A tryptophan lies on a strand of the target, a bacterial SRPBCC domain-containing protein, offering a broad aromatic face and a ring NH that can donate a hydrogen bond. The site also takes in helices and loops that carry several methionines and a mixture of charged side chains.

The target sequence is: MNEAVKDELLMNIDQTVEIKAAPEKVFEGLITHLCYMEGEPGKPGLKLKLERKPGGRWYRDLGNDSGHLWGFVQSIKPPTLLEIFGPMMISNPVATHLIVRLAPTPTGTKLVFKNEVFGPVPEEYKDEMKEGMGKGWRQMLDALKRELES

The starting design is a helical minibinder of 70 residues: DEELEEEEEELRELVEEAKKEDSLDLQFAAYFGGKAIKNARDNPNGLEDIKKAKKLIKKILEHYRKEKAQ

All structures here are models, and each effect on binding comes from a calculation on the interface rather than from a measurement.

Trial 1 changes glycine 34 to histidine in the binder's second helix, and computed binding goes down. Neither this variant nor the starting design can be placed reliably on the target, so contacts cannot explain the result. A ring may be hard to accommodate where there was no side chain. The starting design remains the current lead.

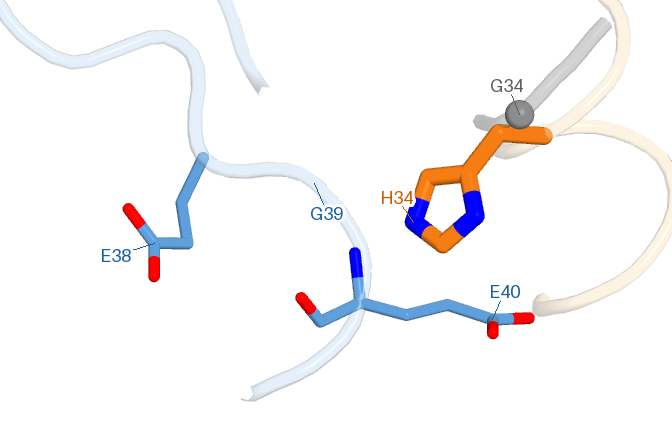
Glycine 34 to histidine near target Glu38, Gly39 and Glu40, with the old residue in gray, the new one in orange and the target's residues in blue. These views use one predicted model apiece and draw its polar contacts as dashes; the text goes by what most predictions agree on, which may be fewer bonds.

In trial 2, glutamate 16 to glutamine in the first helix leaves predicted binding about the same. The change removes a negative charge while preserving size, but the binder's placement stays uncertain, and the glutamate is retained.

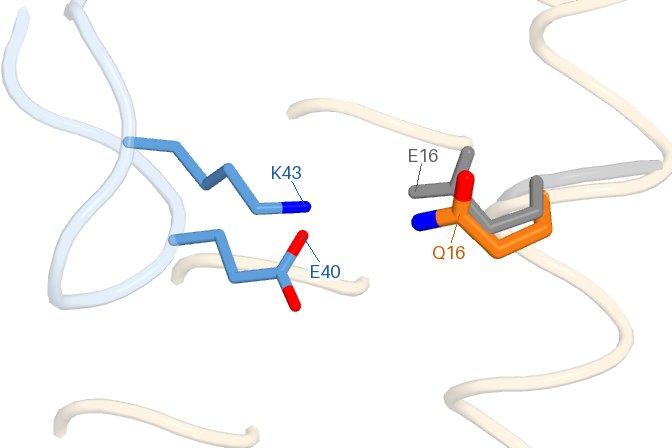
Glutamate 16 to glutamine, with target Glu40 and Lys43.

Trial 3 combines aspartate 25 to glutamate in the second helix with isoleucine 60 to threonine in the third. The pair is predicted to destabilize the complex and is dropped. One change lengthens an acidic side chain and the other makes a hydrophobic one smaller and more polar, but there are no trustworthy contacts to interpret.

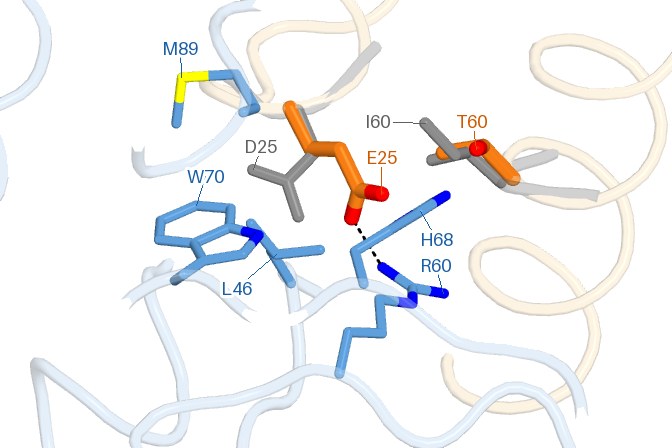
Aspartate 25 to glutamate and isoleucine 60 to threonine, with the old binder overlaid on the new pose and target Leu46, Arg60, His68, Trp70 and Met89 drawn.

Trial 4, lysine 38 to glutamine in the second helix with lysine 55 to proline in the third, gives a poorer predicted binder. Proline lacks the backbone NH that a helix needs for hydrogen bonding, which makes it a plausible cause. However, it is not tested alone, and the binding mode is still unresolved. Neither change is kept.

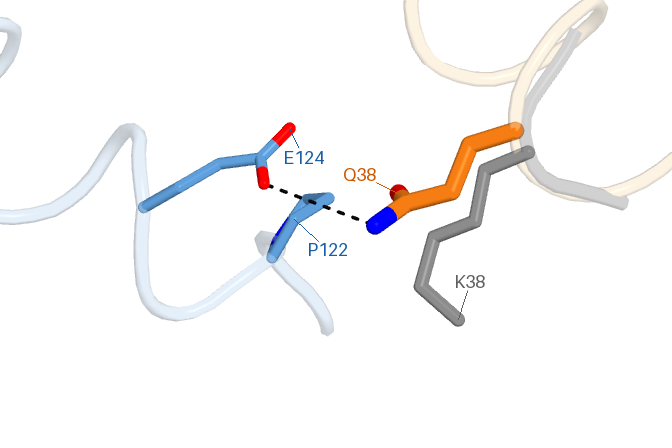
Lysine 38 to glutamine beside target Pro122 and Glu124, with the old binder overlaid on the new pose.

Trial 5 changes leucine 24 to isoleucine and asparagine 39 to glutamine, both in the second helix. Together they are predicted to be harmful and are discarded. Both preserve the chemical character of the side chain, and without a dependable model of the complex the loss goes unexplained.

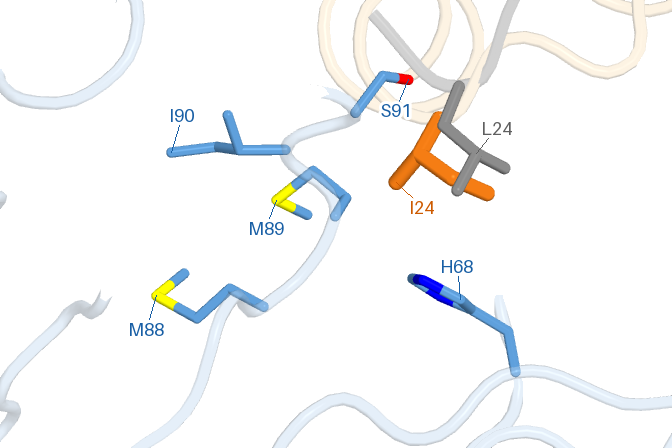
Leucine 24 to isoleucine, with target His68, Met88, Met89, Ile90 and Ser91.

Asparagine 39 to histidine, in trial 6, makes little difference to computed binding. Exchanging an amide for a polar ring does not settle the binder onto the target, and the current lead stands.

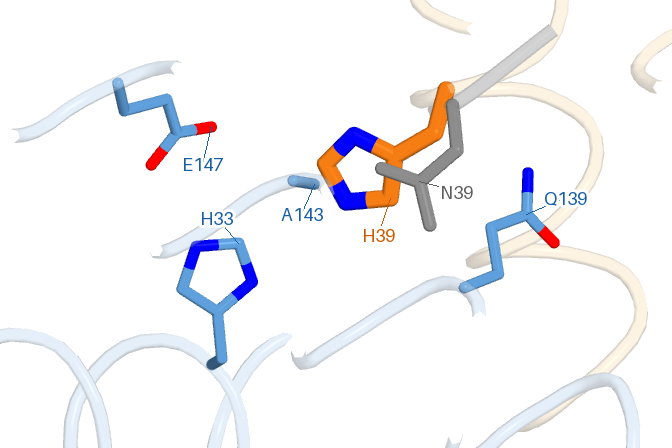
Asparagine 39 to histidine near target His33, Gln139, Ala143 and Glu147, with the old binder overlaid on the new pose.

Trial 7 changes serine 23 to glutamine in the loop before the second helix and is predicted to be harmless, though no help. The longer polar side chain leaves the binding mode as doubtful as before, so it is not carried forward.

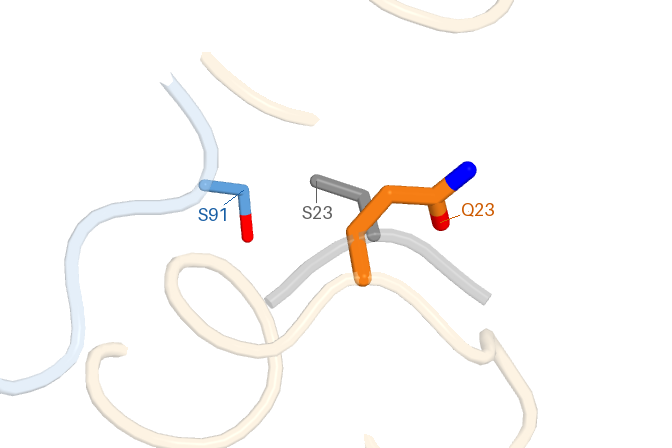
Serine 23 to glutamine, with target Ser91.

Trial 8 pairs tyrosine 31 to phenylalanine in the second helix with lysine 52 to histidine in the third, and computed binding goes up. The binder now takes a credible position on the target. Its Phe31 rests against target Met37, Glu38, Gly39, Gly45 and Leu46, while its His52 lies against target Glu128 and Glu131 and hydrogen bonds to the backbone of Glu128. Losing a hydroxyl may suit a ring lodged beside methionine and leucine, since burying an unpaired polar group is costly. The credit nevertheless belongs to the pair, and this variant becomes the current lead.

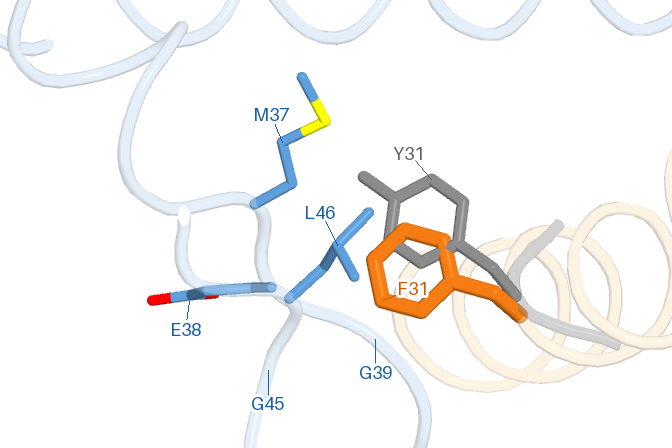
Tyrosine 31 to phenylalanine among target Met37, Glu38, Gly39, Gly45 and Leu46.

With lysine 38 to leucine, in trial 9, predicted binding holds steady. The lysine forms a salt bridge with target Glu38 and touches Pro41. Leucine gives up the charge pairing but packs against both residues and target Gly39, and new contacts appear elsewhere, including binder Phe28 with target Met129. These gains may offset the lost bridge. The current lead keeps its lysine.

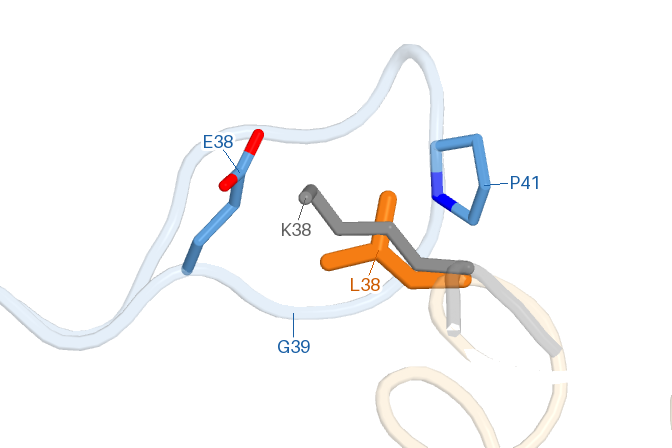
Lysine 38 to leucine, with target Glu38, Gly39 and Pro41.

Trial 10 changes glutamine 27 to glutamate in the second helix, which is predicted to stabilize the complex. The glutamine has no persistent partner, whereas the glutamate forms a salt bridge with Arg60 on a target strand. Because the two side chains are nearly the same shape, the added charge is the likely source of the gain, which comes even though binder Leu24 loses its packing against target Ser91. Glu27 joins the current lead.

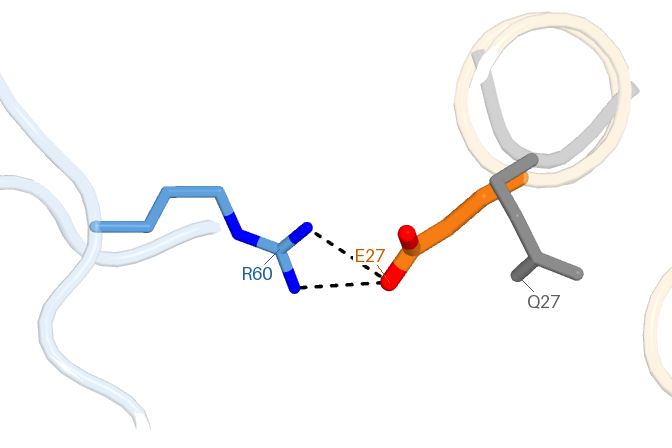
Glutamine 27 to glutamate, with target Arg60.

Trial 11 brings together lysine 19 to leucine in the first helix and histidine 63 to tyrosine in the third. The variant is predicted to bind far better. Binder Lys19 sits close to target Lys43, a like charge, and the leucine replaces that encounter with hydrophobic packing on target Leu46. Binder His63 touches target Pro122 and Tyr125 and hydrogen bonds to Glu124; the tyrosine loses that bond but lies against all of these loop residues.

The binder also shifts. Its Val15 reaches target Met37, and its Leu24 and Asp25 make backbone hydrogen bonds to target Ser91 and Met89, respectively, while its Arg12 and Glu16 lose their salt bridges. Relief of repulsion, better packing and the new seating could all contribute, and their shares cannot be separated. Both changes are carried forward.

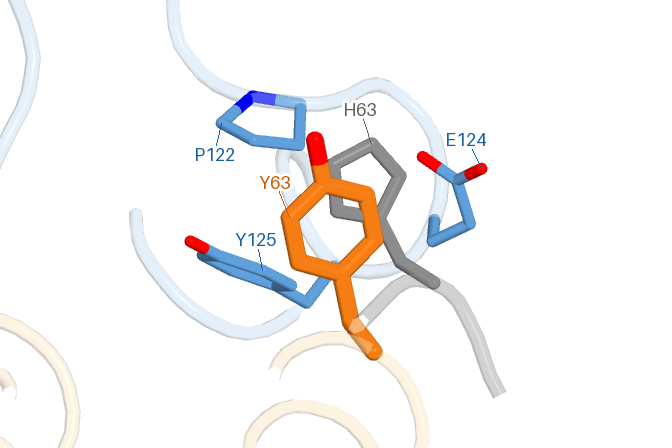
Histidine 63 to tyrosine, with target Pro122, Glu124 and Tyr125.

In trial 12, alanine 53 to phenylalanine in the third helix is predicted to be helpful. The alanine makes no lasting contact, but the ring reaches Gly132 and Lys135 on a target helix. Glycine leaves an open patch on a helix surface, which a large flat side chain may cover well. Elsewhere, the salt bridges from binder Arg12 to target Glu40 and from binder Glu16 to target Lys43 return, although hydrogen bonds from binder Asn39 and Asp49 disappear. The variant becomes the current lead.

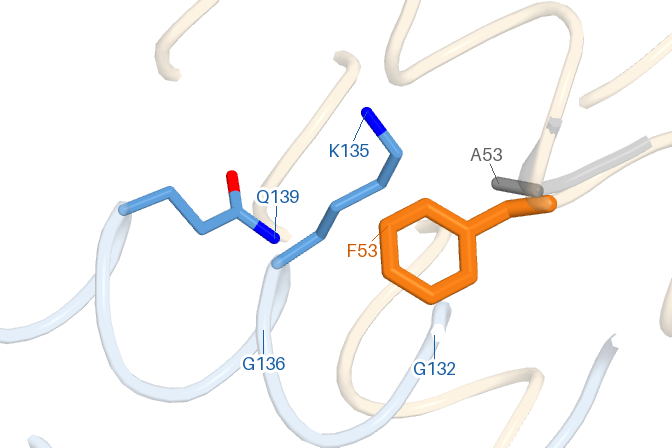
Alanine 53 to phenylalanine, with target Gly132, Lys135, Gly136 and Gln139.

Trial 13 changes leucine 24 to threonine, with no appreciable effect on computed binding. The leucine packs against target His68, Met89, Ile90 and Ser91. Threonine keeps only the packing on His68 and Met89, but its hydroxyl adds hydrogen bonds to the side chain and backbone of Ser91. Polar bonding apparently makes up for the lost surface, and the leucine stays.

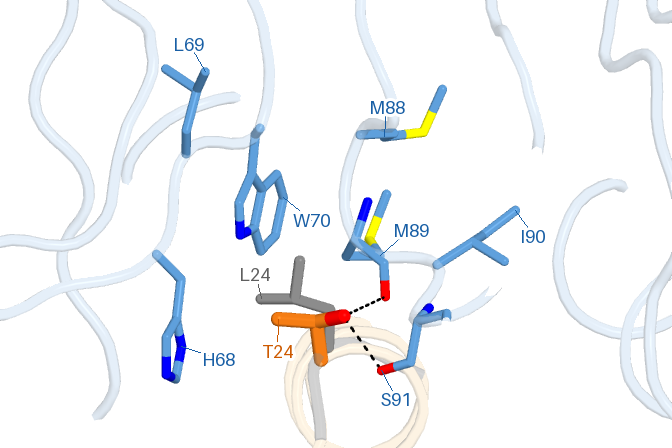
Leucine 24 to threonine, with target residues including His68, Met89, Ile90 and Ser91.

Phenylalanine 31 to alanine, in trial 14, is predicted to destabilize the complex. In the current lead the ring touches target Leu34, Tyr36, Met37, Leu46 and Trp70, of which alanine reaches only Met37 and Leu46. A hydrogen bond from binder Asp25 to target Asn92 is also lost. A methyl group probably leaves this hydrophobic pocket underfilled, and the change is rejected.

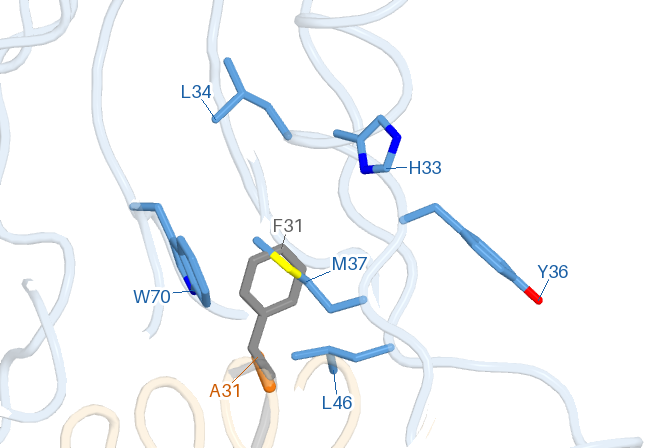
Phenylalanine 31 to alanine among target His33, Leu34, Tyr36, Met37, Leu46 and Trp70.

Trial 15 changes histidine 52 to phenylalanine, and the variant is predicted to bind about as well as the current lead. Phenylalanine cannot make the histidine's hydrogen bonds to the backbone of target Glu128 and Gly132, but it preserves packing on target Glu128, Glu131 and Lys135 and extends it to Gly132. This suggests that those bonds are dispensable when a ring covers the same surface. His52 is retained.

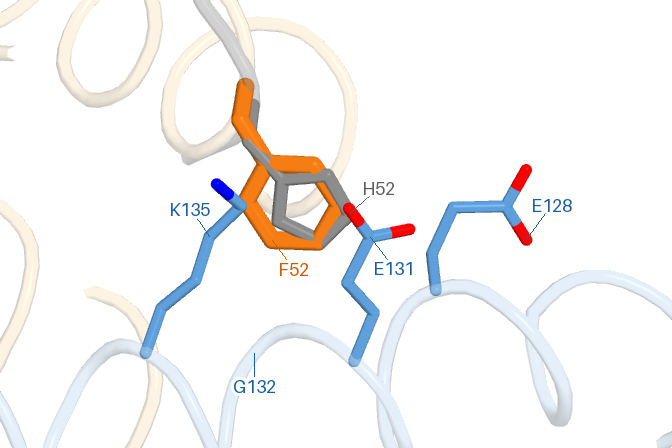
Histidine 52 to phenylalanine, with target Glu128, Glu131, Gly132 and Lys135.

Trial 16 combines leucine 24 to threonine with phenylalanine 31 to isoleucine, and computed binding goes down. Binder Thr24 again hydrogen bonds to target Ser91. Binder Ile31 meets target Met37, Gly45 and Leu46 but misses Leu34, Tyr36 and Trp70, as alanine does, and binder Glu27 loses its hydrogen bond to target His68. Since the threonine is neutral on its own, the isoleucine is the likelier cause. Hydrophobicity alone seems insufficient without the reach of the ring, and neither change is adopted.

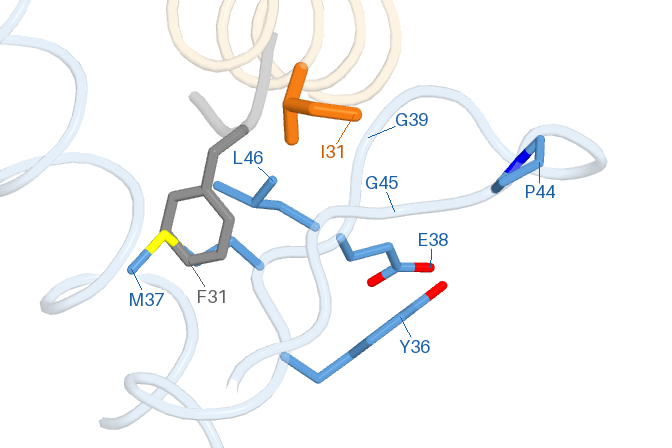
Phenylalanine 31 to isoleucine, with target residues including Tyr36, Met37, Gly45 and Leu46.

Trial 17 changes glutamate 27 to tryptophan and lysine 38 to alanine, giving a design that is predicted to bind worse. In the current lead, Glu27 pairs with target Arg60 and hydrogen bonds to target His68 and Trp70. Tryptophan leans on target Arg60, Leu62 and His68 without those polar interactions, while binder Ala38 loses the salt bridge to target Glu38 and finds no replacement. The tolerance of leucine at binder position 38 points toward the loss of Glu27 as the larger cost, but leucine offers packing that alanine does not, so either change may contribute. Both are set aside.

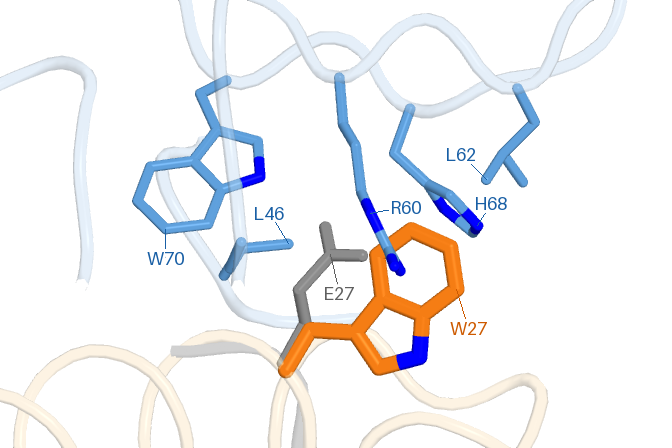
Glutamate 27 to tryptophan, with target Leu46, Arg60, Leu62, His68 and Trp70.

The best design overall is the one from trial 12. It carries lysine 19 to leucine, glutamine 27 to glutamate, tyrosine 31 to phenylalanine, lysine 52 to histidine, alanine 53 to phenylalanine and histidine 63 to tyrosine. It is a far better predicted binder than the starting design, and its interface is modelled with confidence.

Its sequence is: DEELEEEEEELRELVEEALKEDSLDLEFAAFFGGKAIKNARDNPNGLEDIKHFKKLIKKILEYYRKEKAQ

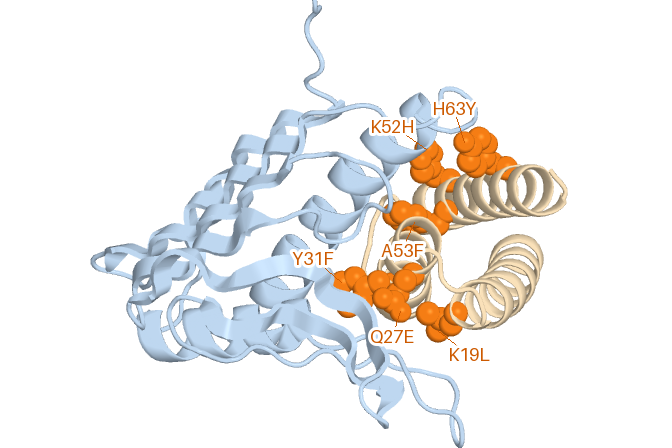
The whole final complex, with the target in pale blue, the binder in pale orange and the side chains that differ from the start as orange spheres.

Against this target, the predictions favor a second helix that brings both aromatic and polar groups to target Trp70. Binder position 31 does best with phenylalanine, which spans the pocket from target Met37 and Leu46 to Trp70. Position 27 favors glutamate, placed to meet target Arg60, His68 and Trp70. In the model, binder Phe28 and Phe32 extend the hydrophobic surface, and binder Leu24 and Asp25 hold the target loop from Met89 to Asn92, although the two phenylalanines are never varied.

Around this center, the predictions favor phenylalanine at binder position 53, over target Gly132, and the combination of leucine at 19, against target Leu46, with tyrosine at 63, against target Pro122 and Tyr125. Other binder positions allow a choice: leucine or threonine at 24, lysine or leucine at 38, and histidine or phenylalanine at 52. The predictions argue against a small or branched aliphatic residue at 31. Less firmly, because the evidence comes from paired changes, they also discourage a positive charge beside target Lys43, a bulky uncharged replacement for binder Glu27, and a proline within the third helix.